# Reshaping a nanobody interface on a DUF6455 protein

The target was a DUF6455 domain-containing protein from Rhodobacterales, possibly just one domain of it. The site comprised a helix near the end of the chain and the loop leading into it.

Target sequence: MTPLGDLRRHFLLVKGMAKATDTDVEGAYAAGRLDQDEWAEMVRACRGCQWTKGCEAWLDGGQGAAVAPKPCCNRARLAMVRLEEELAG

Starting nanobody (VHH): QVQLQESGGGLVQAGGSLRLSCAASAAISNFLYVGWYRQAPGKERAAAAAAFNPNYTRAADSVKGRFTISRDNAKNTVYLQMNSLKPEDTAVYYCAAVADDDSLYAYWGQGTQVTVSS

All structures and binding effects here were computed, not measured. Numbering runs sequentially along each chain, without an antibody scheme, and changes always refer to the binder.

At the start, the binder's CDR1, CDR2 and nearby framework covered the helix, with Y33, A50 and F52 gathered around target L83. CDR3 reached target R75 and ran alongside the loop. Each step was made on the best design so far, the incumbent.

## CDR1 and CDR3 across the helix and loop

Step 1 was L32P, which ranked far below the incumbent for predicted binding. Binder L32 had rested against target A76, and the variant could not be placed reliably. Proline restricts the backbone and may have distorted CDR1.

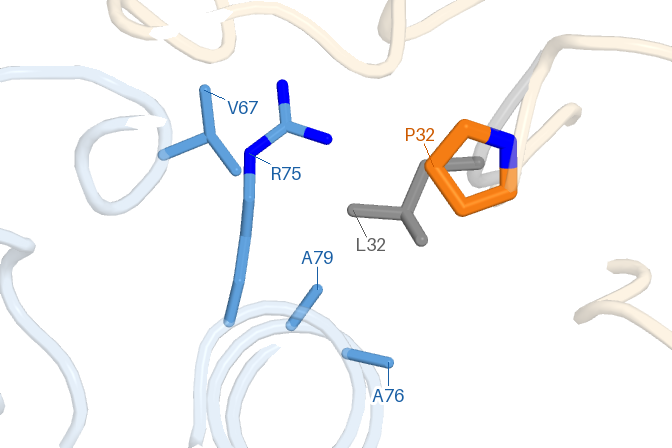
L32P laid onto the earlier pose, with the old side chain gray, the new one orange, and target V67, R75, A76 and A79 blue. The close-ups each come from a single predicted structure, whose polar contacts are dashed; the discussion ignores those that don't recur across predictions.

With L104Y/A106K in place in step 2, the target was predicted to be engaged less well than by the incumbent. Binder L104 had nestled against target W58, A65 and P69, sharing a backbone hydrogen bond with A66. Tyrosine instead met target A66, V67 and R82 without that bond, while the lysine traded a faint touch on A66 for a salt bridge to target E86. Binder L32, Y33 and V98 also lost packing, which may have outweighed the new bridge.

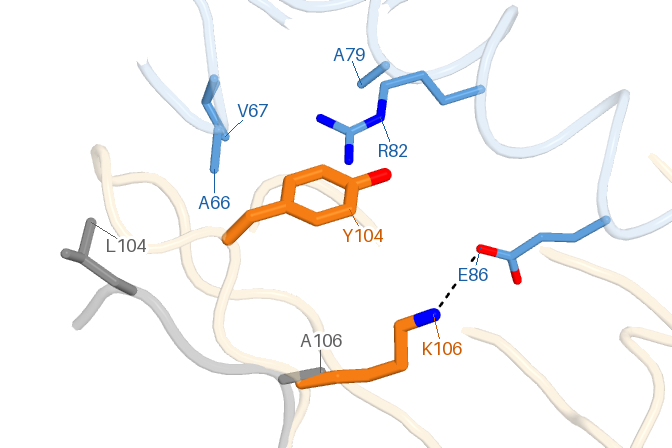
L104Y/A106K, with the old binder laid onto the new pose, beside target A66, V67, A79, R82 and E86.

For step 3, D100I/L104V, predicted affinity was similar to the incumbent's. Isoleucine gave up the aspartate's salt bridge to target R75. Valine left target W58 but held A65 and P69, and paired its backbone with both A66 and V67. Losses and gains may have cancelled, and neither change was kept.

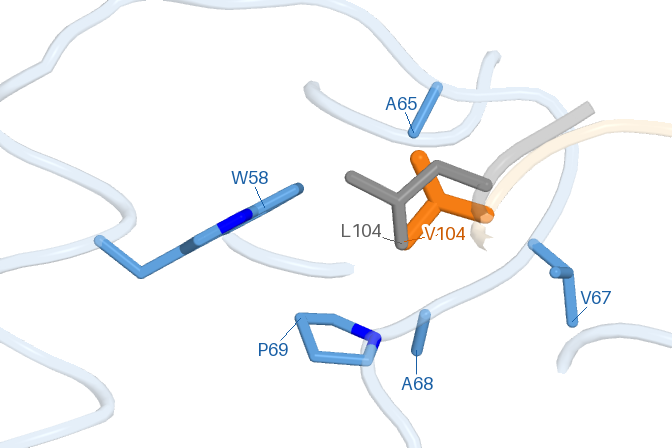
L104V among target W58, A65, V67, A68 and P69.

Step 4 modified the binder through L32A/R58M, and its computed affinity fell sharply. The changes shortened the side chain facing target A76 and removed an arginine that had lain against target L87 and formed a salt bridge with E84. No dependable pose emerged, so neither could be singled out.

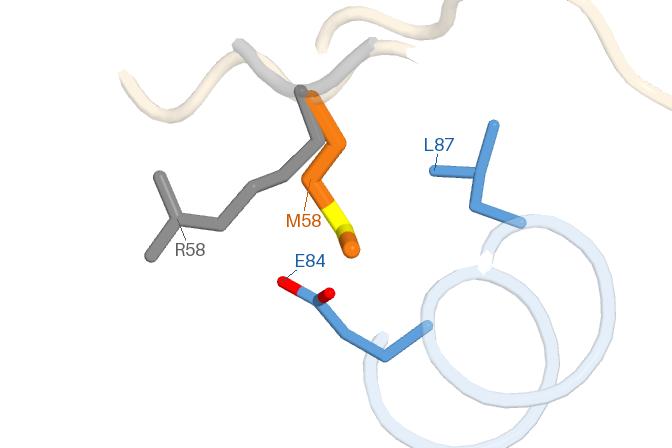
R58M laid onto the earlier pose, near target E84 and L87.

## CDR3 and the start of the helix

In step 5, Y105R appeared neutral in the predictions and was not retained. The tyrosine had only grazed target A66, and arginine found no lasting partner. The pose shifted, with binder Y33 moving from target L83 to M80 and binder Y37 switching its hydrogen bond from target E86 to E84.

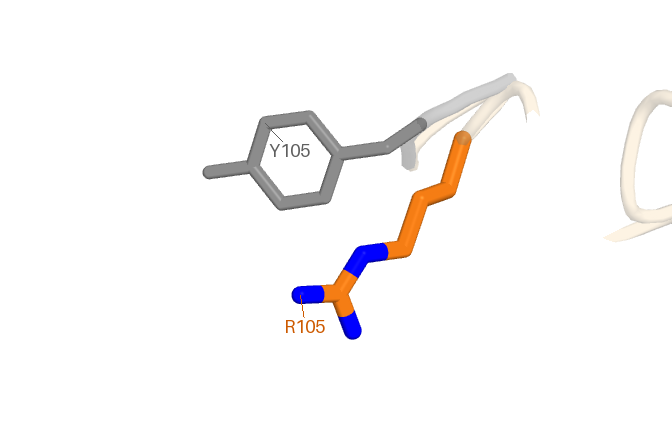
Y105R, with the old binder laid onto the new pose and no target residue close enough to draw.

The step 6 variant, D100N/A106Q, was predicted to perform better than the incumbent, and both changes were carried forward. Asparagine replaced the salt bridge to target R75 with a hydrogen bond. Glutamine brushed target A66, as alanine had, and also R82, which gained a hydrogen bond from binder Y33. Neutral amides seemed to suit these arginines, though the credit could not be divided.

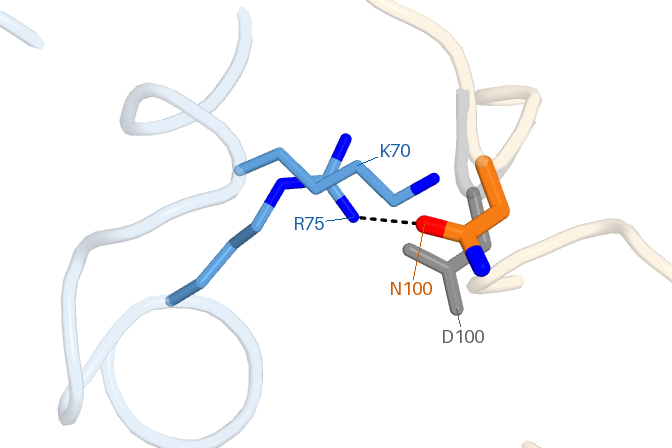
D100N beside target K70 and R75.

Benchmarked against this new incumbent, D101G/L104I in step 7 ranked about equally for predicted binding and was set aside. Binder D101 had been only loosely touching target R75, so glycine had little contact to lose. Isoleucine behaved much like the earlier valine, dropping target W58, keeping A65 and P69, and pairing its backbone with A66 and V67.

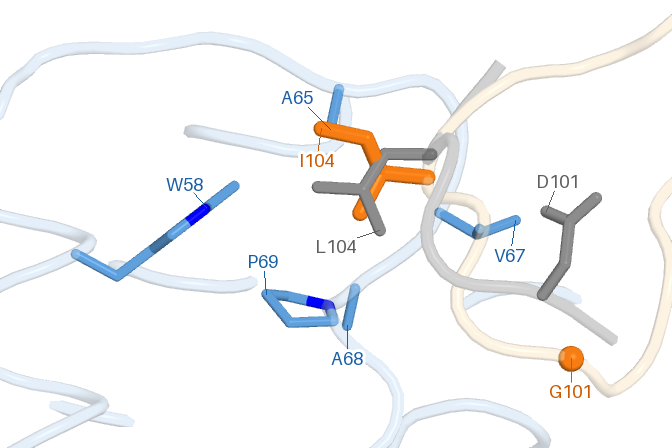
L104I and D101G, with target W58, A65, V67, A68 and P69.

## CDR1 and CDR2 along the helix

With Y33L/F52Y in step 8, modelled binding was far worse than the incumbent's. Both original rings had covered target A79 and L83, with binder Y33 also bonding to target R82 and binder F52 reaching target M80. The variant had no trustworthy pose. Losing one ring or adding a hydroxyl to the other could have disturbed this largely nonpolar patch.

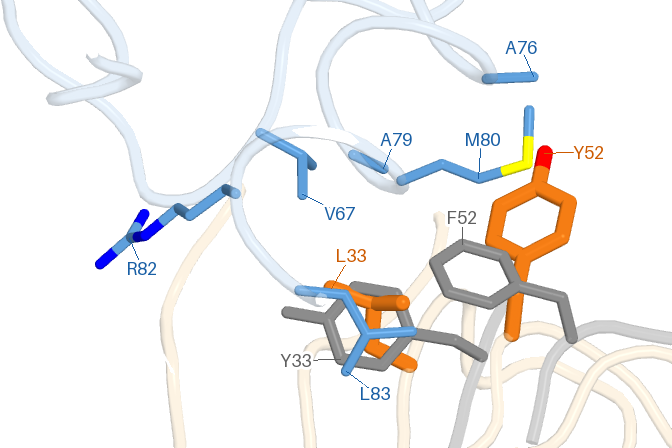
F52Y and Y33L, with target V67, A76, A79, M80, R82 and L83.

Step 9, R58Q, gave a predicted affinity similar to the incumbent's and was not adopted. The salt bridge to target E84 gave way to packing against target L87. The charge thus looked dispensable, casting some suspicion on L32A in step 4, although methionine was never tested alone.

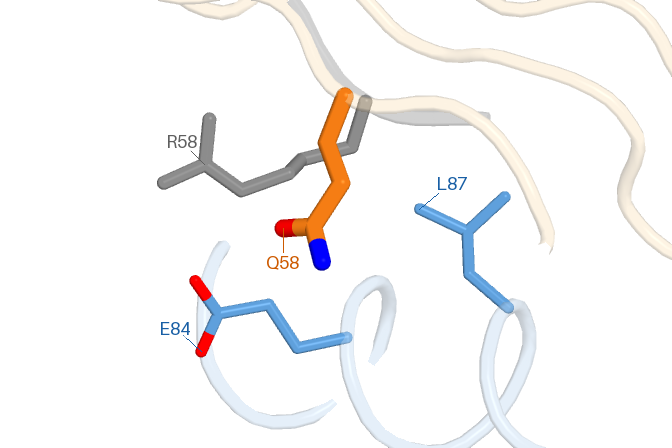
R58Q next to target E84 and L87.

## Polar groups around the nonpolar patch

Step 10 introduced N100S/Y105D, and computed affinity fell steeply. Serine bonded to target R75 through the backbone in place of the asparagine's hydrogen bond, while aspartate, like the tyrosine, merely skimmed target A66. Binder L104 lost target W58 and binder L32 gained target R75. These modest differences did not explain so large a drop.

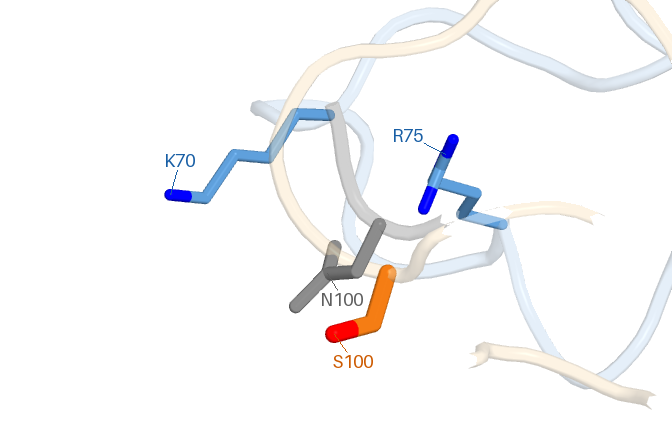
N100S near target K70 and R75.

Y56L/L104Q, in step 11, appeared neutral for predicted binding, so the incumbent stayed. Leucine kept the tyrosine's contact with target M80 but could not hydrogen bond to E84. Glutamine lay along target A65, V67, A68 and P69, preserved the backbone pairing with A66 and bonded to the backbone of V67. That loop apparently tolerated a polar side chain.

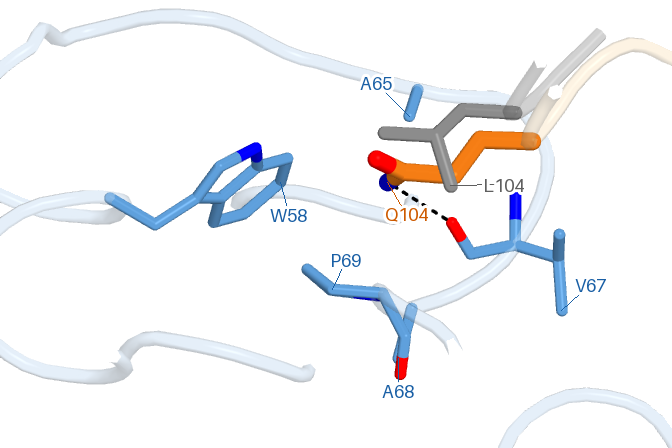
L104Q among target W58, A65, V67, A68 and P69.

In step 12, N100E was predicted to perform worse than the incumbent. Where asparagine had hydrogen bonded to target R75, glutamate made a backbone hydrogen bond and a salt bridge. The longer, charged side chain may have cost more to order and strip of water than the bridge repaid.

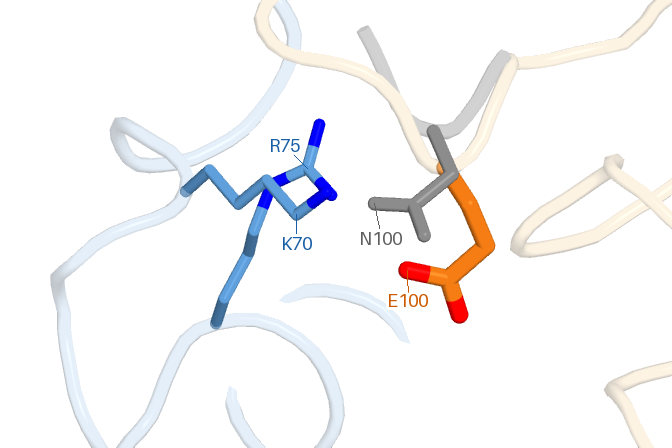
N100E beside target K70 and R75.

## The helix face and its charged flanks

Step 13, Y33W/Y56R, ranked above the incumbent for predicted binding, and both changes were kept. Tryptophan still covered target A79 and L83, exchanging the hydrogen bond to R82 for one to the backbone of A79. Arginine left target M80 and turned the hydrogen bond with E84 into a salt bridge. Elsewhere, target R75 lost its bond to binder N100 but gained a salt bridge from binder D101, and binder L104 added backbone pairing with target V67. The broader ring, the charge pairing or both may have helped.

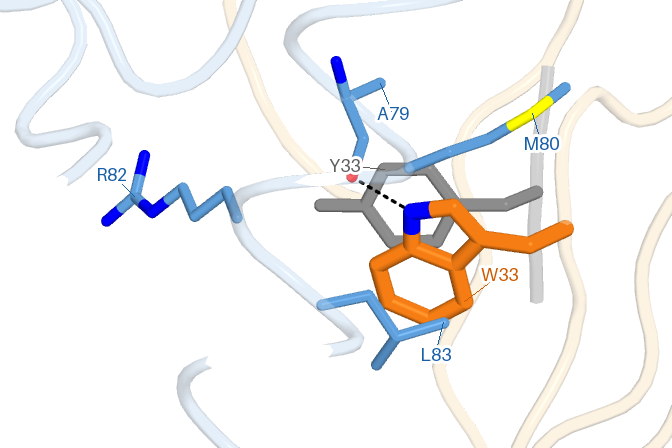
Y33W with target A79, M80, R82 and L83.

With D101V in place in step 14, predicted binding was far weaker than the new incumbent's. Valine retained the backbone hydrogen bond to target R75 but lost the salt bridge, and binder W33 lost its bond to target A79. Glycine had been tolerated here in step 7, when that bridge was absent, so the aspartate's value probably depended on its surroundings.

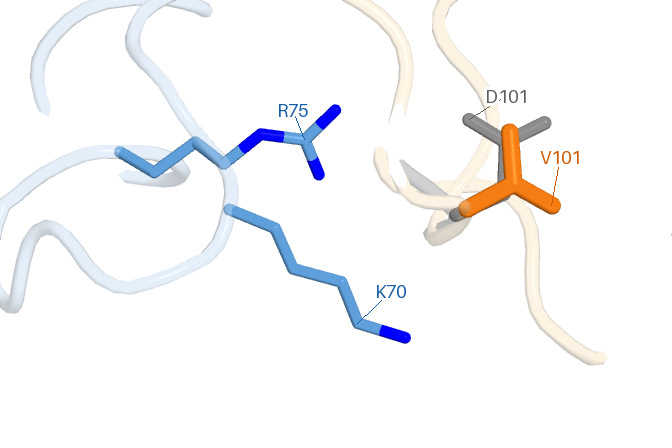
D101V near target K70 and R75.

For L32I in step 15, predicted affinity was higher, and the variant became the incumbent. Isoleucine sat against target A76 just as leucine had, while binder V98 gained packing with target A79 and binder D102 with target K70. Branching closer to the backbone may have helped neighbouring CDR3 settle.

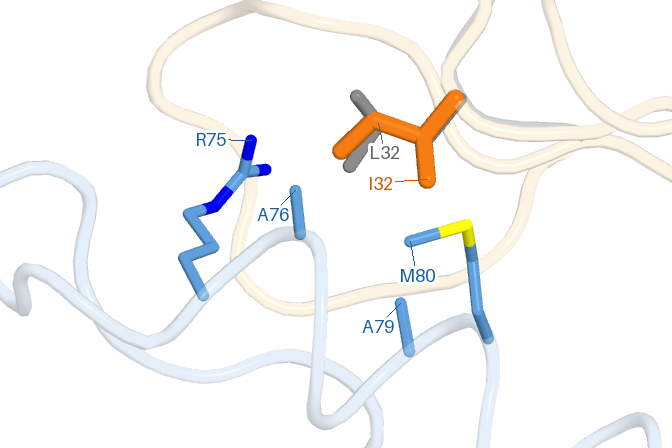
L32I with target R75, A76, A79 and M80.

Step 16 modified the binder through F52N, and its computed affinity held steady. Phenylalanine had touched target M80, L83 and E84, whereas asparagine reached only M80. The hydrogen bond from binder W33 and the salt bridge from binder R56 also disappeared. The contacts did not account for the tie, and F52 stayed.

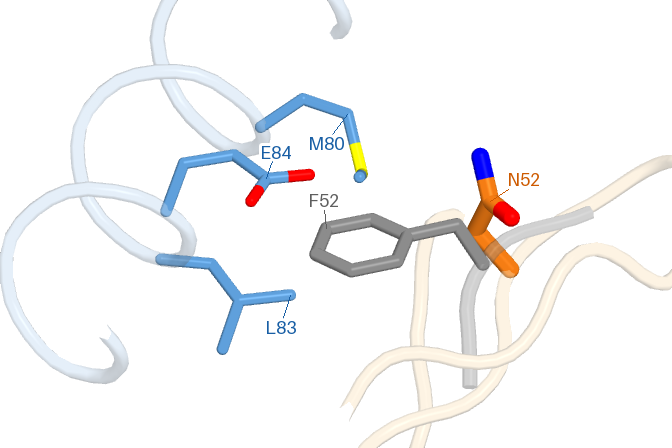
F52N beside target M80, L83 and E84.

## What this target wants from a binder

The best design was the step 15 variant, carrying L32I/Y33W/Y56R/D100N/A106Q. It ranked far above the start for predicted binding, with a confidently modelled interface.

Final sequence: QVQLQESGGGLVQAGGSLRLSCAASAAISNFIWVGWYRQAPGKERAAAAAAFNPNRTRAADSVKGRFTISRDNAKNTVYLQMNSLKPEDTAVYYCAAVANDDSLYQYWGQGTQVTVSS

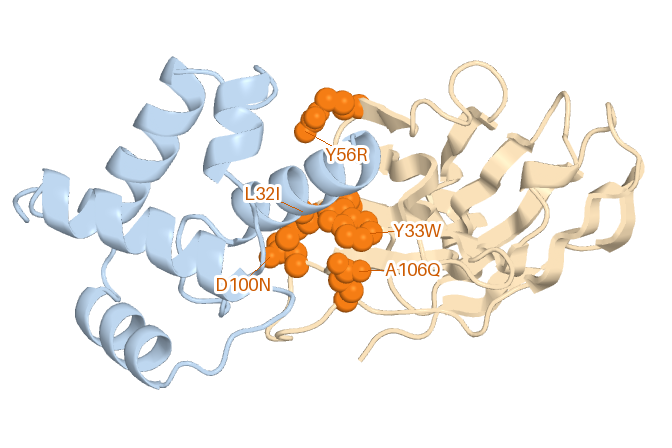
The whole final complex, with the target pale blue, the binder pale orange and side chains that differ from the start as orange spheres.

On the helix, the predictions favored isoleucine at binder position 32 against target A76, and a large aromatic at 33 over target A79 and L83. Binder Y37, A47 and A50 covered target L83, E86 and L87 but were never varied, while binder F52 and R58 each tolerated an amide.

On the flanks, the favored design paired binder R56 with target E84 and binder D101 with target R75, and asparagine was preferred to glutamate at binder position 100. Along the loop, backbone pairing with target A66 seemed more important than the exact side chain at binder position 104, where leucine, valine, isoleucine and glutamine all preserved it.

The predictions argued against L32P, N100E and, once its salt bridge had formed, replacing binder D101 with valine. They also disfavored L104Y/A106K, L32A/R58M, Y33L/F52Y and N100S/Y105D, each tested only as a pair. An extra salt bridge was no guarantee of better predicted binding.